Student: What is the starting design, and how does it sit on its target?

Tutor: It is a 65-residue minibinder against a bacterial DUF4279 domain-containing protein.

Target sequence: MDTNEGRVYFALDGDDFDPDEVTKFLGIQPTSVMRKGSKVDGKLPKINSWSVSTENVVNEHIDVFEMATEIINILKPKKNLIIQAKERFNVSPRLEVVLWFSVNEEHSTPAIGFEPETVSFLGEIGAFIDIDTYKH

Starting binder: SKVRDVDFSPPEHPGHRYRVRVVLDDDGNHVSLTLTPSPGAVIDQAVLRDFNRKWEAALEELRRQ

Predicted complex (target, then binder):
């Protein structure tokens, strides 16, 4: 019996930046780093990426509002540095929501949305929002 | 995959442009939704309201193809 899964992460994506320099600059340890040209599962990434993610949540009810809030609370103390990082490292900020929906009729479809504070923060740093949903 | 791009400007932000991209895979198992503001554009609740309306309509159109 399947259930819903999801996570939210923030990413800085760019063509030629050094993710280790982003870590030093922001003072935030990333959850994941992707480096252009590195071999990962037989693929070669086309860009660099620096990201901070929630844990993957497996639950009948997935709360995107709460997961997104968790991420922005990590980022908020560094807002001005993130804005500076955009120009310094030539990166684009992105909030990503990844969801796997259960096809089980007993499980609710997760609500996708963001608190006003989350929305304000993303706008201030100029982030775009991407949402990937999958069926199990 | 099927792709639909929709541009919008909420009345609250005249002169700001936003793009929704909806991608539906051939099996219908993966939906990708991307909200991209033009440079300098803000994201607020009005933008999210219109984003939600646009991607729902676009996804319905893609599913009818």
């Amino acid at each position: 019996m399947d259930t819903n899964e999801g996570r939210v992460y923030f990413a800085l994506d760019g063509d030629d930046f050094d993710p280790d320099e982003v870590t030093k600059f922001l003072g935030i340890q990333p959850t994941s780093v992707m480096r252009k040209g590195s071999k990962v599962d037989g693929k070669l990434p086309k860009i660099n990426s620096w990201s901070v993610s929630t844990e993957n949540v497996v639950n009948e009810h997935i709360d995107v509002f709460e997961m997104a809030t968790e991420i922005i609370n990590i980022l908020k103390p560094k807002k001005n540095l993130i804005i500076q990082a955009k120009e310094r490292f030539n990166v684009s900020p992105r909030l990503e929501v990844v969801l796997w929906f259960s096809v089980n009729e007993e499980h609710s479809t997760p609500a996708i949305g963001f608190e006003p504070e989350t929305v304000s923060f993303l706008g201030e740093i100029g982030a775009f929002i991407d949402i990937d949903t999958y069926k199990h | 995959s099927k792709v639909r791009d929709v541009d919008f400007s909420p009345p609250e932000h005249p002169g700001h442009r936003y793009r929704v991209r909806v991608v539906l895979d051939d099996d219908g198992n993966h939906v990708s939704l991307t909200l991209t503001p033009s440079p300098g554009a803000v994201i607020d609740q009005a933008v999210l309201r219109d984003f939600n309306r646009k991607w729902e309509a676009a996804l319905e159109e893609l599913r009818r193809q």

All structures and outcomes here are computed, and no experiment backs them. The binder's third strand lies alongside a target strand, with binder Asn29, Val31, Leu33 and Leu35 making backbone hydrogen bonds to target Lys135, Thr133, Ile131 and Ile129, respectively. From the binder's helix, Leu48 rests against target Phe114 and Val119, and Phe51 against Ile131. Each round alters the incumbent, the best design so far.

Student: Does predicted binding rise after the replacements H30M and V31A?

Tutor: No, it falls, and no reliable pose emerges. Both are in the binder's pairing strand. His30 hydrogen-bonds to target Asp132 and Tyr134, which methionine's side chain cannot mimic, while alanine favors strands less than valine does. Either could be responsible.

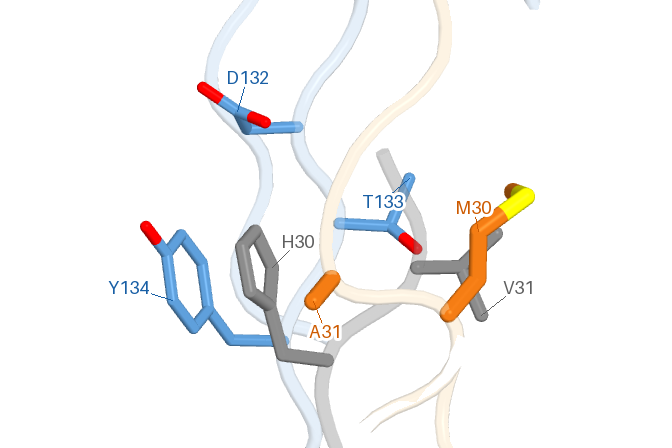
H30M and V31A laid onto the earlier pose near target Asp132, Thr133 and Tyr134, with old side chains gray, new ones orange and target residues blue. Dashes in these pictures mark polar contacts in a single prediction; the discussion ignores those that don't recur across predictions.

Student: With L33T and T36E, is the binder predicted to be less sticky?

Tutor: Yes, less sticky, with its placement uncertain. Binder Leu33 lies against target Ile131 in mid-strand, and the smaller, polar threonine probably covers it poorly. Binder Thr36, in the following loop, only grazes target Phe128, though its replacement may contribute too.

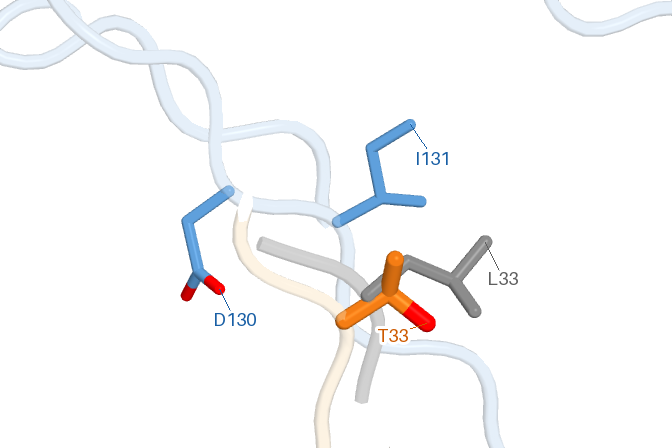
L33T laid onto the earlier pose beside target Asp130 and Ile131.

Student: What is the predicted outcome of H30M with T36Y?

Tutor: A reduction, again without a dependable pose. Losing binder His30's hydrogen bonds to target Asp132 and Tyr134 is a plausible cause, but H30M never appears alone, and here it comes with a bulky tyrosine in the loop near target Phe128.

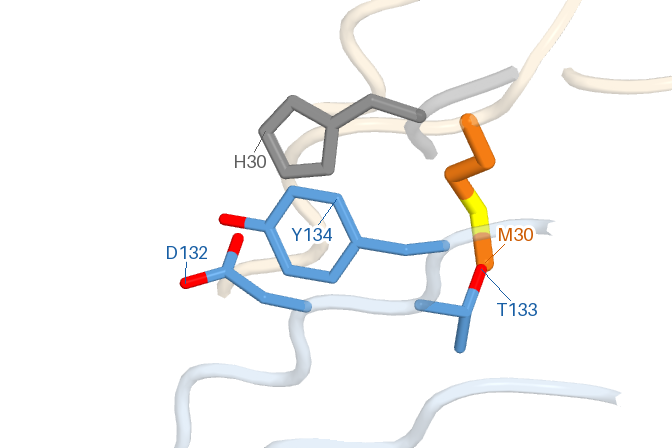
H30M laid onto the earlier pose near target Asp132, Thr133 and Tyr134.

Student: Do Q45R, L48V and F51Y make a weaker binder in the model?

Tutor: Yes, weaker, and it finds no clear position. All are in the binder's helix, where Gln45 only skirts the target around Pro116. Valine has less reach than Leu48 toward target Phe114 and Val119, and tyrosine brings a hydroxyl toward the greasy target Ile131. Poorer hydrophobic contact is a reasonable guess.

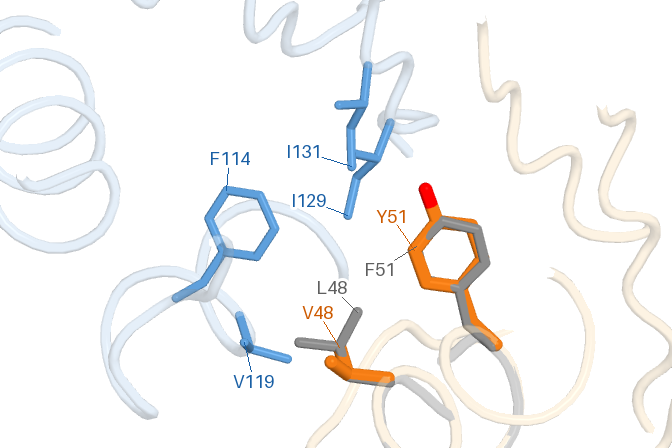
L48V and F51Y laid onto the earlier pose near target Phe114, Val119, Ile129 and Ile131.

Student: Does computed binding rise after N29Q?

Tutor: No, it falls, leaving the pose in doubt. Binder Asn29, at the start of the pairing strand, holds target Lys135 through its backbone. Glutamine keeps that backbone and merely lengthens the side chain, so the contacts don't explain the loss.

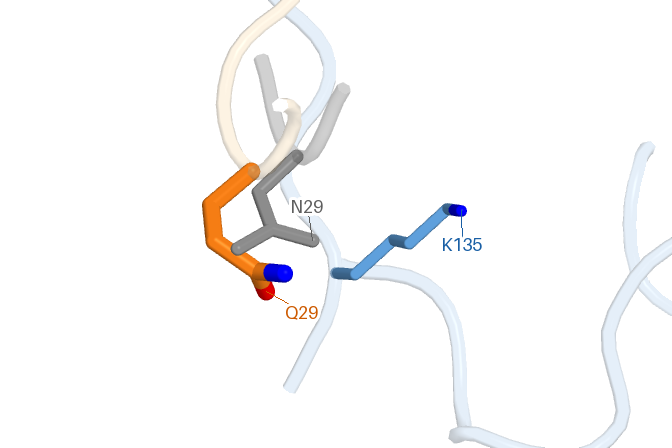
N29Q beside target Lys135.

Student: Is the P37L variant expected to be less sticky?

Tutor: Yes, and it cannot be placed with confidence. Binder Pro37 sits in the loop after the strand, against the ring of target Phe128. Leucine is also hydrophobic, so the missing quality may be proline's shape or rigidity.

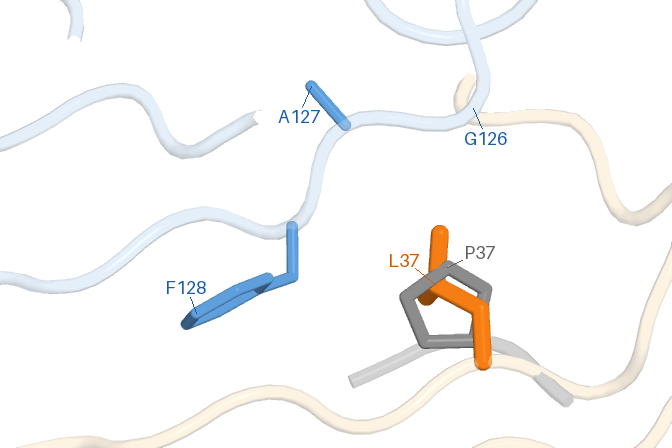
P37L laid onto the earlier pose near target Gly126, Ala127 and Phe128.

Student: What is the modelled outcome of D44M and K54R?

Tutor: An improvement, making this the incumbent. In the binder's helix, Asp44 hardly reaches target Val119, whereas Met44 nestles against Val119 and Ile129. Trading a charge for a flexible hydrophobic chain should suit that patch. Position 54, further along the helix, has no lasting target contact either way, so methionine is the likelier cause, though it isn't isolated.

Binder Pro37 also gains contact with target Leu122 and Ile129. At the strand's other end, the hydrogen bonds from binder Asn29 to target Lys135 and from binder His30 to target Asp132 disappear.

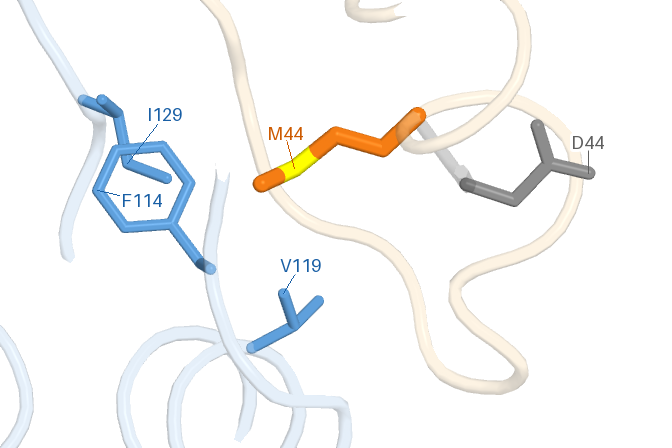
D44M near target Phe114, Val119 and Ile129, with the old binder laid onto the new pose.

Student: Do L48K and L62Y weaken predicted binding?

Tutor: Yes, greatly, and no trustworthy pose remains. Binder Leu48 lies against target Phe114, and lysine would bring a charge into those hydrophobic surroundings. That seems the likelier problem, since binder Leu62, near the helix's end, only brushes target Lys135.

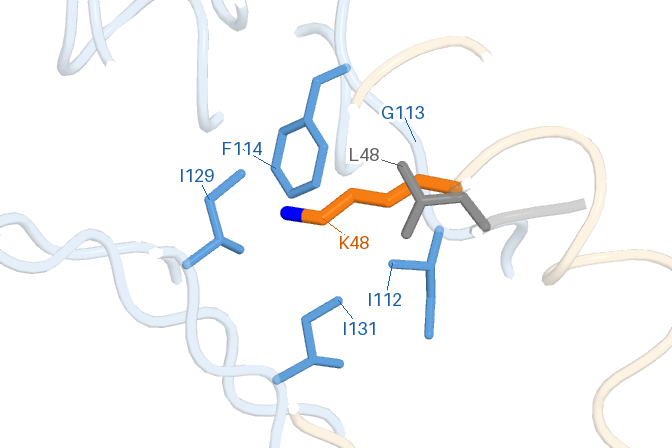
L48K laid onto the earlier pose near target Ile112, Gly113, Phe114, Ile129 and Ile131.

Student: Does modelled binding rise after S32T, T34E and L35A?

Tutor: No, it falls sharply, with no settled pose. All lie in the binder's pairing strand. Thr34 hydrogen-bonds to target Asp130, which could repel a glutamate. Threonine adds bulk at 32 beside target Asp132, and alanine strips most of the side chain from 35, opposite target Ile129. Their effects can't be separated.

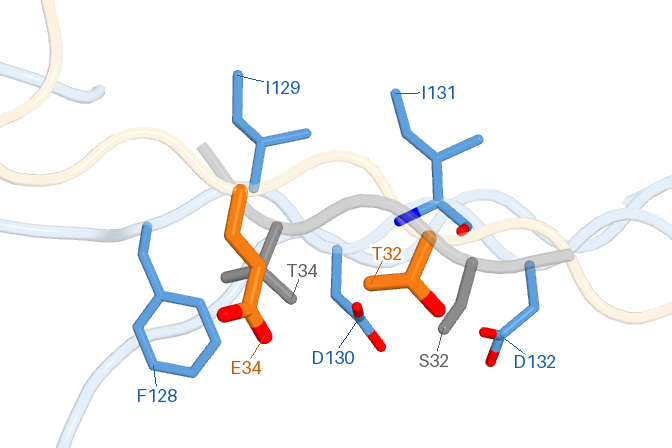
S32T and T34E laid onto the earlier pose along target Phe128 through Asp132.

Student: With V31H, F51S and L62A, is the binder predicted to be less sticky?

Tutor: Yes, much less, and its position is unresolved. In the incumbent's helix, Phe51 leans on target Ile112, a contact that little, polar serine could hardly supply. Histidine may also disturb the binder's strand opposite target Thr133, while alanine shortens binder Leu62 at the interface's fringe.

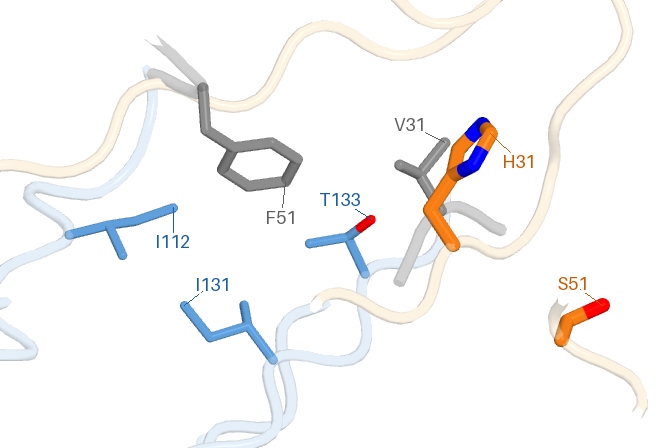
V31H and F51S near target Ile112, Ile131 and Thr133.

Student: What is the predicted outcome of N29Q on the present incumbent?

Tutor: A large improvement, and it is carried forward. Binder Asn29 is only loosely near the target here, but Gln29 restores the backbone bond to target Lys135. Binder His30 and Ser32 regain hydrogen bonds to target Asp132, while binder Pro37 gives up target Leu122 and Ile129.

The same replacement hurts the starting design in the predictions, so its value depends on context. Perhaps it helps only once this end of the strand has loosened.

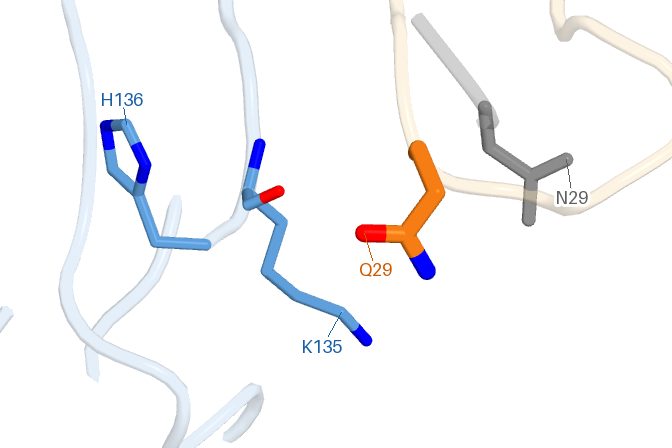
N29Q beside target Lys135 and His136.

Student: Does T34K make a weaker binder in the model?

Tutor: Yes, far weaker. Lysine in the binder's strand keeps threonine's contact with target Phe128 but loses the hydrogen bond to Asp130, and no salt bridge forms in this pose. The binder shifts: its Met44 gains target Val119, but its Ser32, Val42 and Ile43 let go of target Asp132, Gly123 and Leu122, respectively.

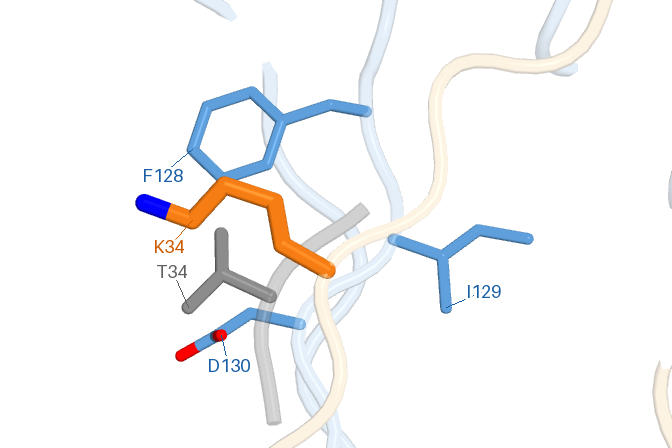
T34K beside target Phe128, Ile129 and Asp130.

Student: Does predicted binding rise after S38V?

Tutor: No, it drops steeply. Neither serine nor valine at this binder loop position touches the target consistently, yet the pose moves, with the same losses at binder Ser32, Val42 and Ile43. Branched valine might alter the loop, but direct contacts offer no explanation.

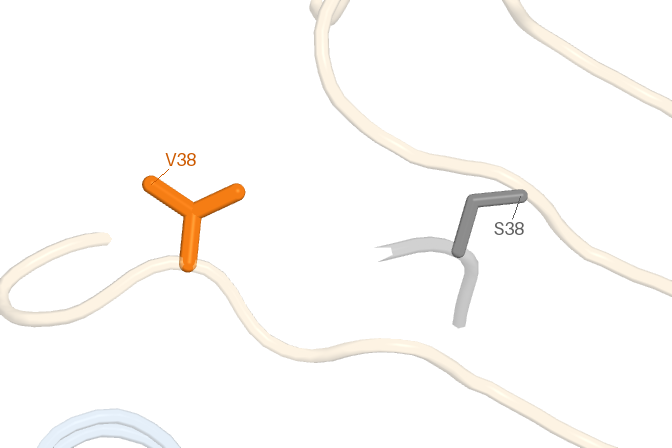
S38V with the old binder laid onto the new pose and no target residue close enough to draw.

Student: Is the D50E variant expected to be less sticky?

Tutor: Yes, by a wide margin. This binder helix position keeps its charge and has no stable target contact before or after. Still, the pose shifts, and binder Ser32, Pro37 and Val42 lose target Asp132, Phe128 and Gly123, respectively. Why so mild a change does this is unclear.

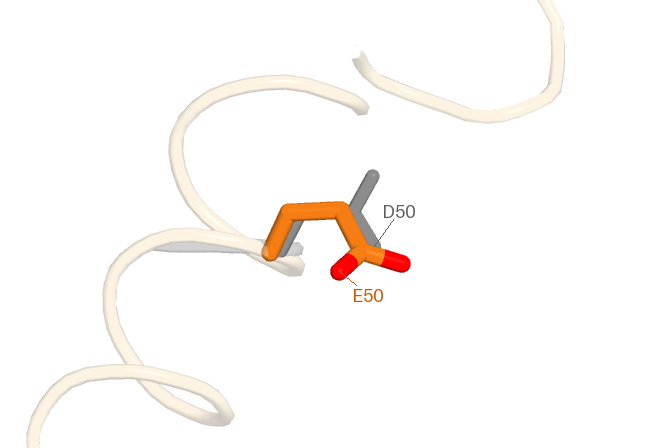
D50E with the old binder laid onto the new pose and no target residue near enough to show.

Student: What is the computed outcome of G15D, T34K and D50E together?

Tutor: An improvement, giving a new incumbent. The pose shifts, and binder Lys34 now forms a salt bridge with target Asp130 while lying against Phe128. Binder Asp27 gains a backbone hydrogen bond to target His136, and binder Ala41 meets target Pro116 and Val119. Some contacts go, including binder Ser32's bond to target Asp132.

Neither position 15, in a binder loop, nor position 50 holds the target. Since T34K and D50E each fare badly alone, the combination may favor a pose where lysine can pair with the acid. G15D is never tried alone, so it can't take the credit.

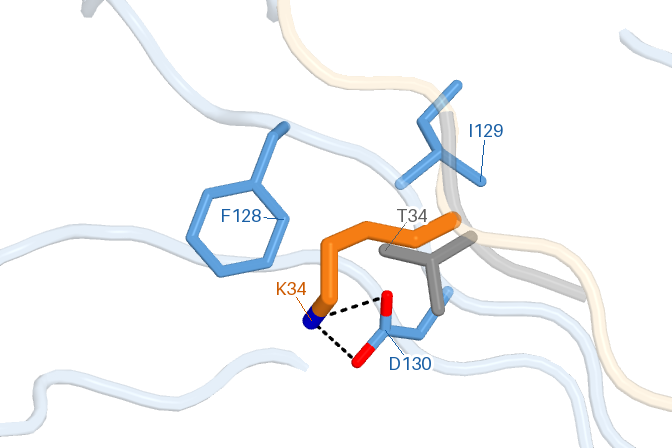
T34K near target Phe128, Ile129 and Asp130.

Student: Do D27G and Q29K weaken predicted binding?

Tutor: Yes, severely, with no convincing pose. Binder Asp27 and Gln29 fasten the strand's start to target His136 and Lys135. Glycine may slacken the loop, and lysine at 29 may be repelled by target Lys135.

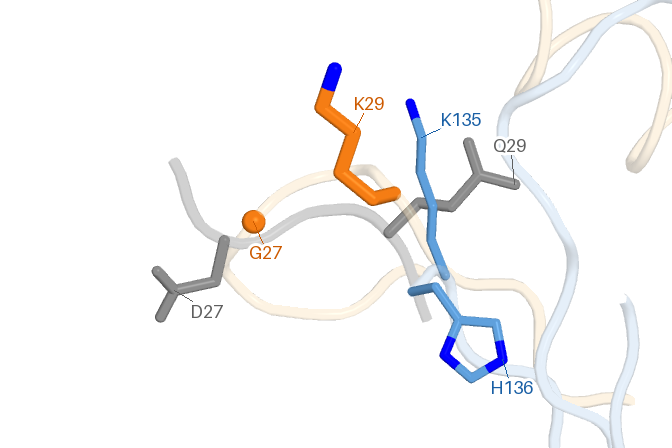
Q29K and D27G near target Lys135 and His136.

Student: Which design comes out best overall?

Tutor: The one carrying G15D, N29Q, T34K, D44M, D50E and K54R. Its interface is modelled with confidence, and its predicted binding is far better than the start's.

Final binder: SKVRDVDFSPPEHPDHRYRVRVVLDDDGQHVSLKLTPSPGAVIMQAVLREFNRRWEAALEELRRQ

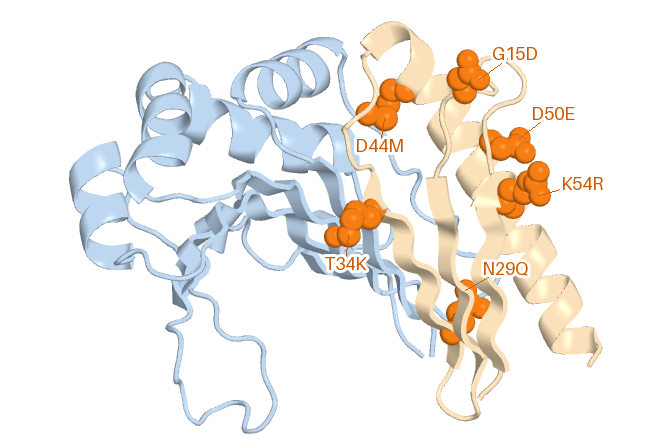
The whole final complex, with the target pale blue, the binder pale orange and side chains that differ from the start as orange spheres.

Student: So what does this target want from a binder?

Tutor: The predictions favor a strand whose positions 29, 31, 33 and 35 pair with the target's backbone from Lys135 to Ile129. Binder leucines at 33 and 35 cover target Ile131 and Ile129, while binder His30 hydrogen-bonds to target Asp132 and Tyr134. Glutamine at 29 and lysine at 34, the latter facing target Asp130, are favored only with the right accompanying replacements.

They also favor a hydrophobic helix face, with binder Ala41, Met44 and Leu48 over target Pro116, Val119 and Phe114, and binder Trp55 against target Phe101.

They argue against leucine for binder Pro37 and valine for Ser38. More tentatively, since these come from combined replacements, they discourage smaller or more polar side chains at binder 33, 48 and 51, and like charges facing target Asp130 or Lys135. Even positions that don't touch the target can move the modelled pose, so each replacement needs judging in the design that carries it.